# Minibinder design review: the delta subunit of 2-oxoglutarate ferredoxin oxidoreductase

Target sequence: MAHALSLISKENKKYRVNVIIDRCKECGLCINICPVKVLSKSGILNKNGYRPPDPVNIEKCIGCRLCEYSCPDFAIFVEGVGK

Starting binder sequence: PSREERKAIMRRHVKAMAKVYEKMDPDVAEMLREMLEHPKLEEALDQKVDQMSDEDVLLVLEAAEEAEQNPSPELIRKHLLAPMFMFELYALLN

Predicted structure:
Amino acid sequence: MAHALSLISKENKKYRVNVIIDRCKECGLCINICPVKVLSKSGILNKNGYRPPDPVNIEKCIGCRLCEYSCPDFAIFVEGVGK
Amino acid sequence: PSREERKAIMRRHVKAMAKVYEKMDPDVAEMLREMLEHPKLEEALDQKVDQMSDEDVLLVLEAAEEAEQNPSPELIRKHLLAPMFMFELYALLN
Repeated sequence: MAHALSLISKENKKYRVNVIIDRCKECGLCINICPVKVLSKSGILNKNGYRPPDPVNIEKCIGCRLCEYSCPDFAIFVEGVGK
Repeated sequence: PSREERKAIMRRHVKAMAKVYEKMDPDVAEMLREMLEHPKLEEALDQKVDQMSDEDVLLVLEAAEEAEQNPSPELIRKHLLAPMFMFELYALLN
């Protein structure tokens, strides 16, 4: 019955980073490409046995969207706060 | 490439990428334009290019040349390392 996408979502004053948990296949590209090291592997397993990223250092996020652009599975996206 | 040539390549790439971002994310395009006018840009460029290998700088040059000729959002995915270096430079300023 529940078909809502489960998210890890964190925000600073300007930007929100959203991770669509069950789309992630743990390729690590978003973690490695982030120029300010916002992301690390989370401690959770998704439905397919992968550990999605967690924006643990969200206060460092500058909104460049490289994490979003790098993801081959479209599992992470960035939005402006108040948009 | 000399230090000054490396710095020129980095500035050239920032200018070209502002055009790439203009239609898809105008806030990022403005961030890149403001970066070019930052009073500490030259100091940050010195630090950044000293950390980069010749191969890294050549990757940025290739990305800049392509973005100047055909600015499009697909170039961000195609050359992910070049915009990564660009935003690392931005982070040094902020």

The target is the delta subunit of 2-oxoglutarate ferredoxin oxidoreductase from Desulfurococcaceae, or a domain of it. The site is largely nonpolar, comprising N32, I33, L66, Y69 and S70 in helices, C34, P35, V36, I62, G63 and C64 in loops, and Y15 on a strand. The 94-residue minibinder initially meets it mainly through helix 6, while helices 1 and 5 reach target Y69.

All structures and binding outcomes here are computed predictions, with nothing measured experimentally. Each round applies substitutions to the best design so far and is compared with it.

## Round 1: M24F

M24F, in binder helix 1, performs about as well in silico as the starting design. Both methionine and phenylalanine rest against target Y69. An aromatic ring can pair well with tyrosine, but here it finds no new partner and brings no evident advantage, so M24 stays.

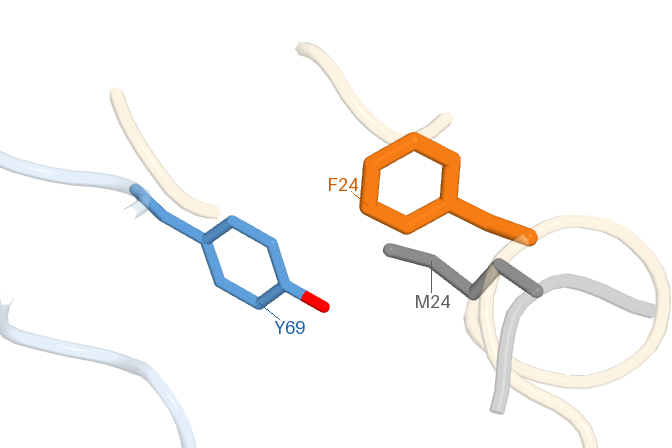
M24F beside target Y69, with the old side chain in gray, the new one in orange and target residues in blue. Dashes in these pictures mark polar contacts in a single prediction; only those that persist from model to model count as bonds in the text.

## Round 2: M84Q

M84Q, in helix 6, outperforms the starting design in silico. Methionine offers only nonpolar contact with target I33. Glutamine, of similar length, keeps that contact and adds hydrogen bonds to the backbone of target N32 and I33. The gain probably comes from satisfying polar backbone groups beside a hydrophobic patch. Q84 is carried forward.

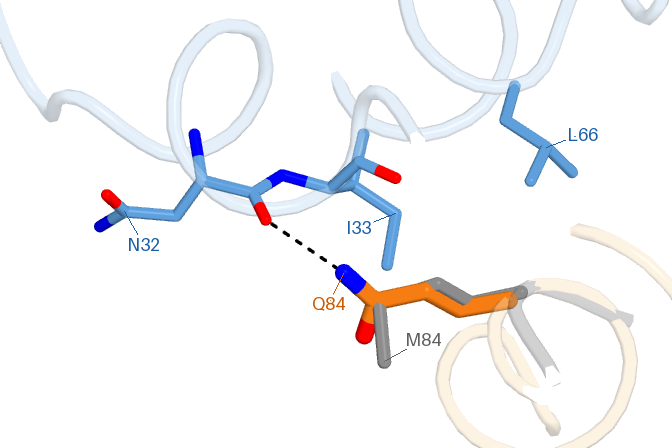
M84Q with target N32, I33 and L66.

## Round 3: V14T and V28M

Together, V14T in helix 1 and V28M in helix 2 outperform the best design so far in silico. Neither valine nor threonine at position 14 holds a steady target contact. At position 28, valine only grazes target G63, whereas the longer methionine lies against target C64. That extra reach is a plausible explanation, but neither substitution is tested alone. Both are kept.

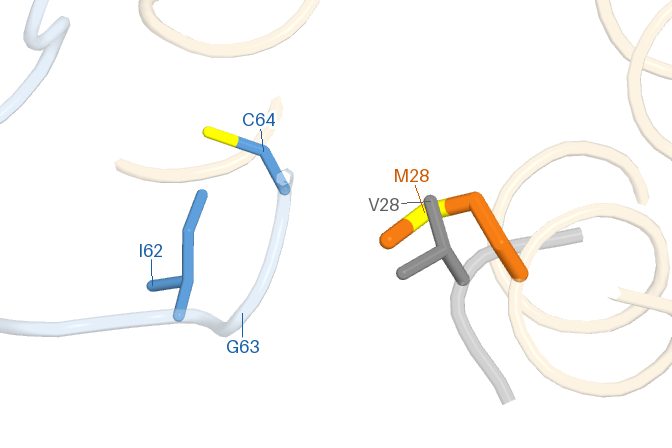
V28M with target I62, G63 and C64.

## Round 4: P83M

With P83M in helix 6, the binder outperforms the best design so far in silico. Proline and methionine both contact target L66, and elsewhere binder M24 loses its contact with target Y69, so the contacts do not explain the gain. Removing proline restores a backbone NH and relaxes a conformational constraint, which may suit this helix. M83 joins the design.

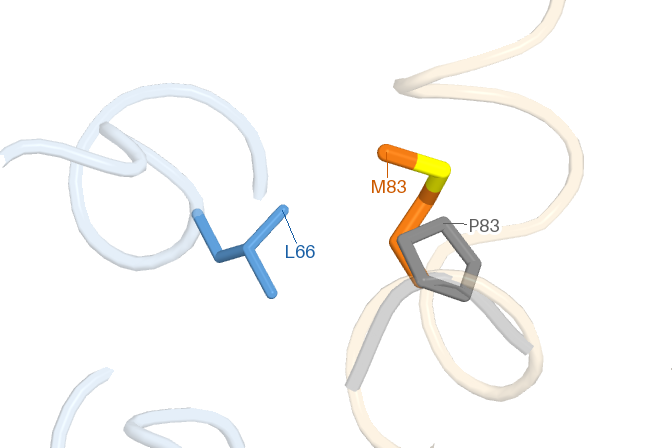
P83M beside target L66.

## Round 5: D56E and E88Q

The pairing of D56E in helix 4 with E88Q in helix 6 leaves computed performance about the same. Position 56 has no lasting target contact with either acidic residue. At position 88, the neutral amide sits against target P35 as the charged glutamate does. Neither substitution is kept.

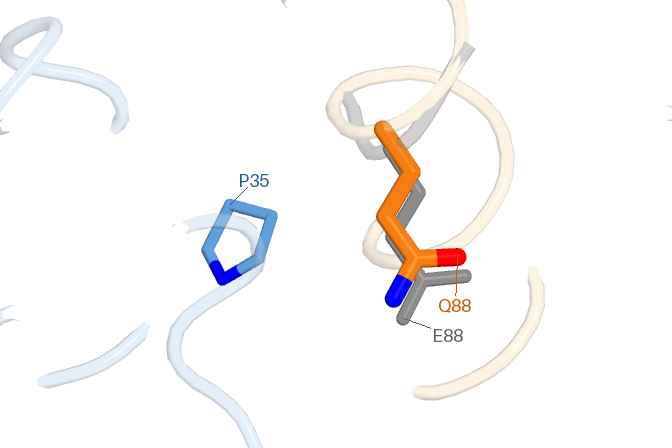
E88Q beside target P35.

## Round 6: E88Q

On its own, E88Q is level with the best design so far in silico. Contact with target P35 again survives. Proline has no charge to complement, so this contact probably depends on the shape that glutamate and glutamine share. E88 stays.

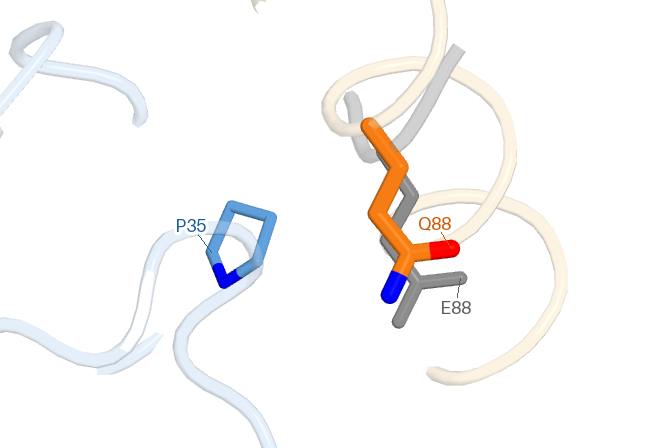
The single substitution E88Q with target P35.

## Round 7: L81I

L81I, in helix 6, makes no appreciable difference in silico. Leucine and isoleucine each just brush target I33. Moving the side chain's branch point seems to matter little at so peripheral a contact, and L81 is retained.

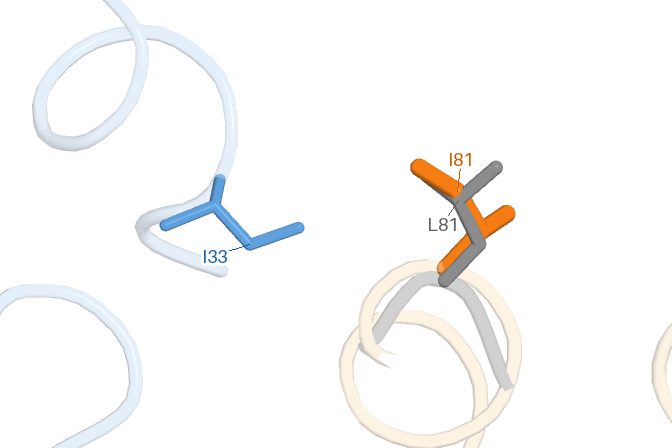
L81I beside target I33.

## Round 8: Y21F and L81I

Combining Y21F in helix 1 with L81I gives a design that underperforms in silico. Position 81 keeps its faint contact with target I33, while removing the hydroxyl at position 21 ends a glancing contact with target C64. Because L81I alone is neutral, suspicion falls on Y21F or on the combination, although so slight a contact is a thin explanation. Both are discarded.

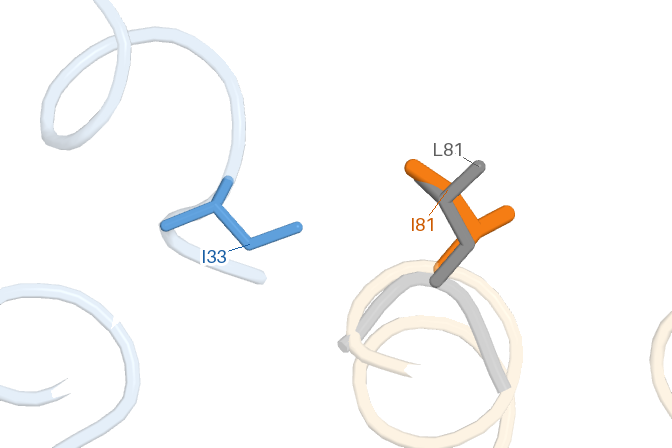
L81I, from the double substitution, with target I33.

## Round 9: Q84L

Q84L, in helix 6, underperforms the best design so far by a wide margin in silico. Leucine touches target I33 and also P35, but its side chain cannot hydrogen-bond to the backbone of target N32 and I33. Binder L80 also loses contact with I33. Glutamine has now fared better than both methionine and leucine, suggesting that its hydrogen bonds are worth more here than added nonpolar contact. Q84 stays.

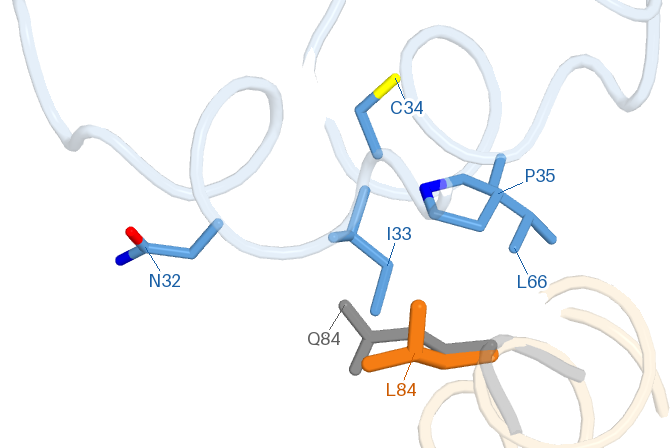
Q84L among target N32, I33, C34, P35 and L66.

## Round 10: L75V and M83D

L75V in helix 5 and M83D in helix 6 together match the best design so far in silico. Position 75 makes no steady target contact either way. Aspartate at 83 still meets target L66, and binder M28, whose contact with target C64 varies between designs, settles against it again.

A charged side chain is an unlikely partner for leucine, so this tolerance suggests that the gain in round 4 owes more to removing proline than to adding hydrophobic surface. The accompanying L75V leaves that uncertain. Neither substitution is adopted.

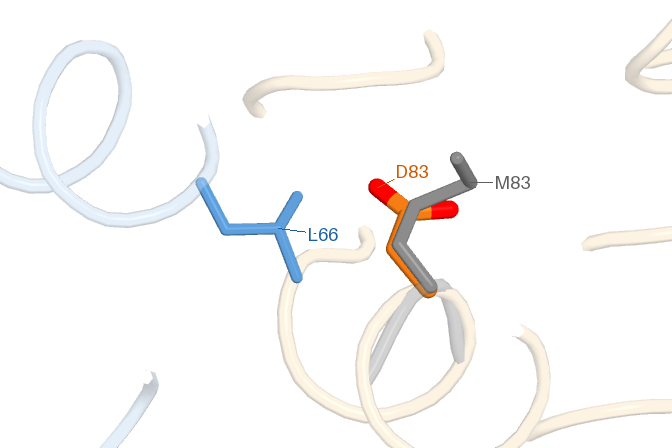
M83D beside target L66.

## Round 11: A91L

With A91L in helix 6, the design underperforms heavily in silico. Alanine only skims target V36, whereas leucine engages target P35, V36 and I62. The added nonpolar contacts look attractive and do not themselves account for the loss. Leucine may be too bulky for this space, disturbing how the helix sits against the target loops. A91 remains.

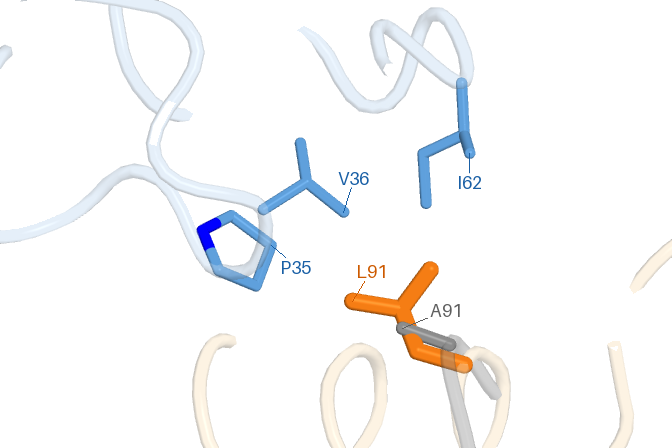
A91L with target P35, V36 and I62.

## Round 12: M28I and I76M

M28I in helix 2, combined with I76M in helix 5, substantially underperforms in silico. M28 lightly touches target G63 and C64 in the best design so far, and isoleucine makes similarly faint contact with these and with target I62. Position 76 stays against target Y69, while binder M31 gains firmer contact with I62.

No lost contact explains the drop. Both substitutions exchange a flexible chain and a beta-branched one, so altered fit is possible at either position. Neither is kept.

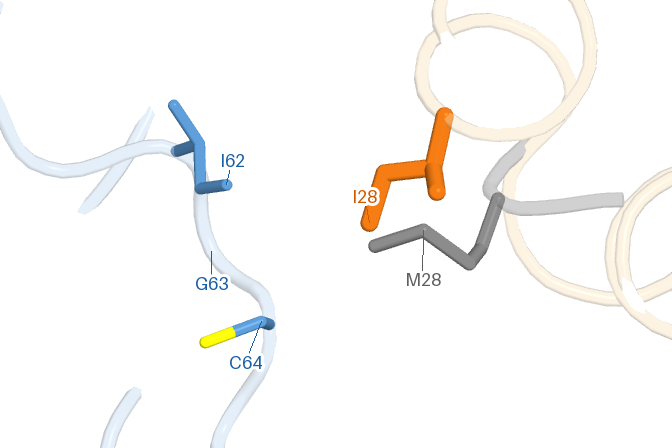
M28I with target I62, G63 and C64.

## Round 13: F87V

F87V, in helix 6, falls far below the best design so far in silico. Phenylalanine spans target P35, I62, C64 and L66, bridging the loops and a helix at the heart of the site. Valine retains the loop contacts but no longer reaches L66, and probably leaves this hydrophobic surface poorly covered. F87 is retained.

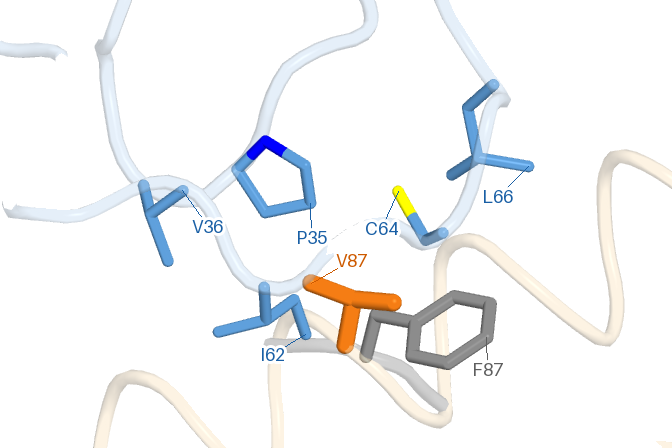
F87V among target P35, V36, I62, C64 and L66.

## Round 14: L80Q

The design carrying L80Q in helix 6 underperforms sharply in silico. Leucine lies across target I33 and S70, whereas glutamine keeps only S70. The likely cost is the lost hydrophobic pairing with I33. Unlike glutamine at position 84, this amide finds no hydrogen bond to the target. L80 stays.

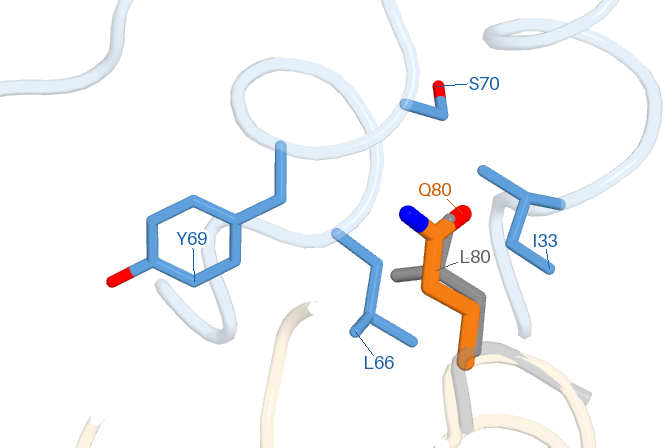
L80Q with target I33, L66, Y69 and S70.

## Round 15: M31E

M31E, in helix 2, performs on a par with the best design so far in silico. Methionine makes marginal contact with target Y15 and I62, and glutamate has no steady partner on the target. Those light contacts apparently contribute little, and a negative charge is tolerated. The substitution is not carried forward.

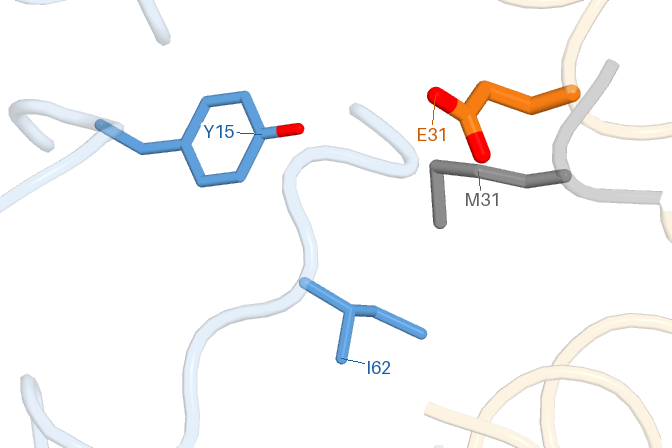
M31E with target Y15 and I62.

## Round 16: L81K

After L81K in helix 6, computed performance is essentially unchanged. Lysine gives up leucine's slight contact with target I33. Together with the isoleucine result, this suggests that position 81 lies outside the essential interface, despite being next to binder L80. L81 stays.

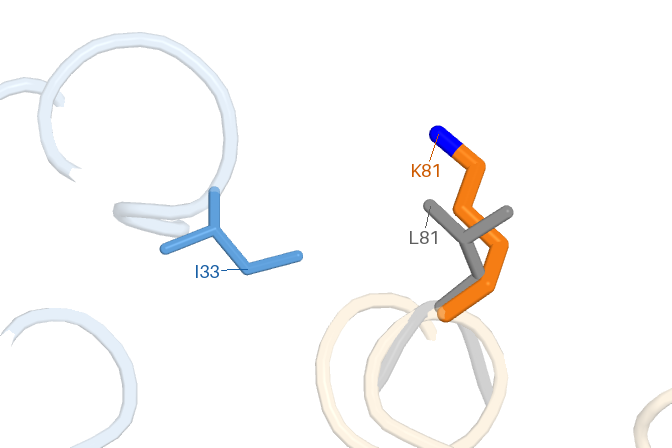
L81K beside target I33.

## Round 17: F87I

F87I, in helix 6, underperforms by a large margin in silico. Isoleucine holds target P35 and C64 but loses I62 and L66. Elsewhere, binder M28 gains firmer contact with target C64, and binder L80 loses target I33. As with valine, hydrophobicity alone seems insufficient: both replacements lack the ring's breadth and reach, and their beta branching may also fit the helix less well. F87 is kept.

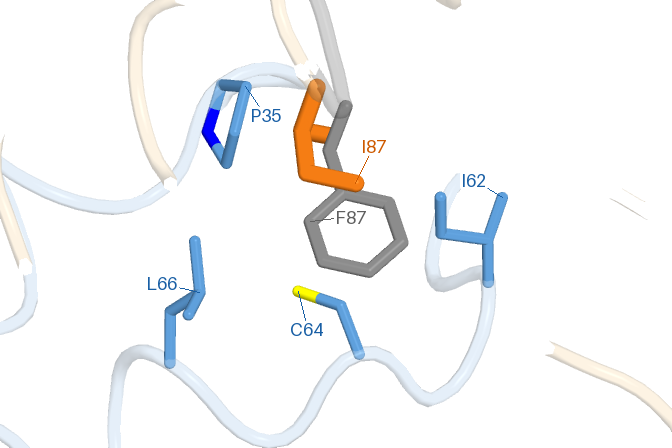
F87I among target P35, I62, C64 and L66.

## The resulting design

The best design overall is the one from round 4, carrying V14T, V28M, P83M and M84Q. It far outperforms the starting design in silico, and its interface is predicted with confidence.

Final binder sequence: PSREERKAIMRRHTKAMAKVYEKMDPDMAEMLREMLEHPKLEEALDQKVDQMSDEDVLLVLEAAEEAEQNPSPELIRKHLLAMQFMFELYALLN

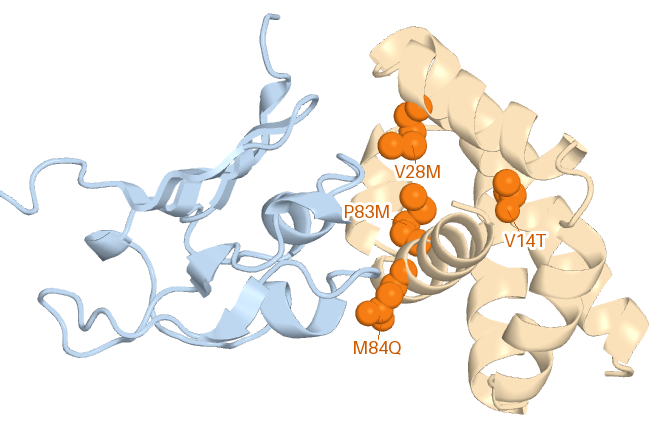
The final complex, with the target in pale blue, the binder in pale orange and side chains that differ from the start as orange spheres.

## What this target wants from a binder

The predictions favor a mostly hydrophobic face on helix 6 with a well-placed polar anchor. That means a broad aromatic side chain at binder position 87 to span target P35, I62, C64 and L66, a nonpolar one such as leucine at 80 against target I33, and glutamine at 84 to hydrogen-bond to the backbone of target N32 and I33.

Around this core, binder I76 and R77 meet target Y69, with R77 bonding to its backbone, and binder Y90 rests on target I62. Their requirements remain open, since R77 and Y90 are never varied and I76 changes only alongside M28. Position 83 appears to prefer a residue other than proline, while T14 and M28 are supported only as a pair. Positions 24, 31, 81 and 88 tolerate the replacements tried without benefiting from them.

The predictions argue against smaller branched residues at 87, a polar amide at 80, a purely nonpolar side chain at 84 and leucine-sized bulk at 91. Y21F and the combination of M28I with I76M also warrant caution. Added hydrophobic contact does not reliably improve predicted binding here, and the better designs appear to match both the space available and the target's exposed backbone.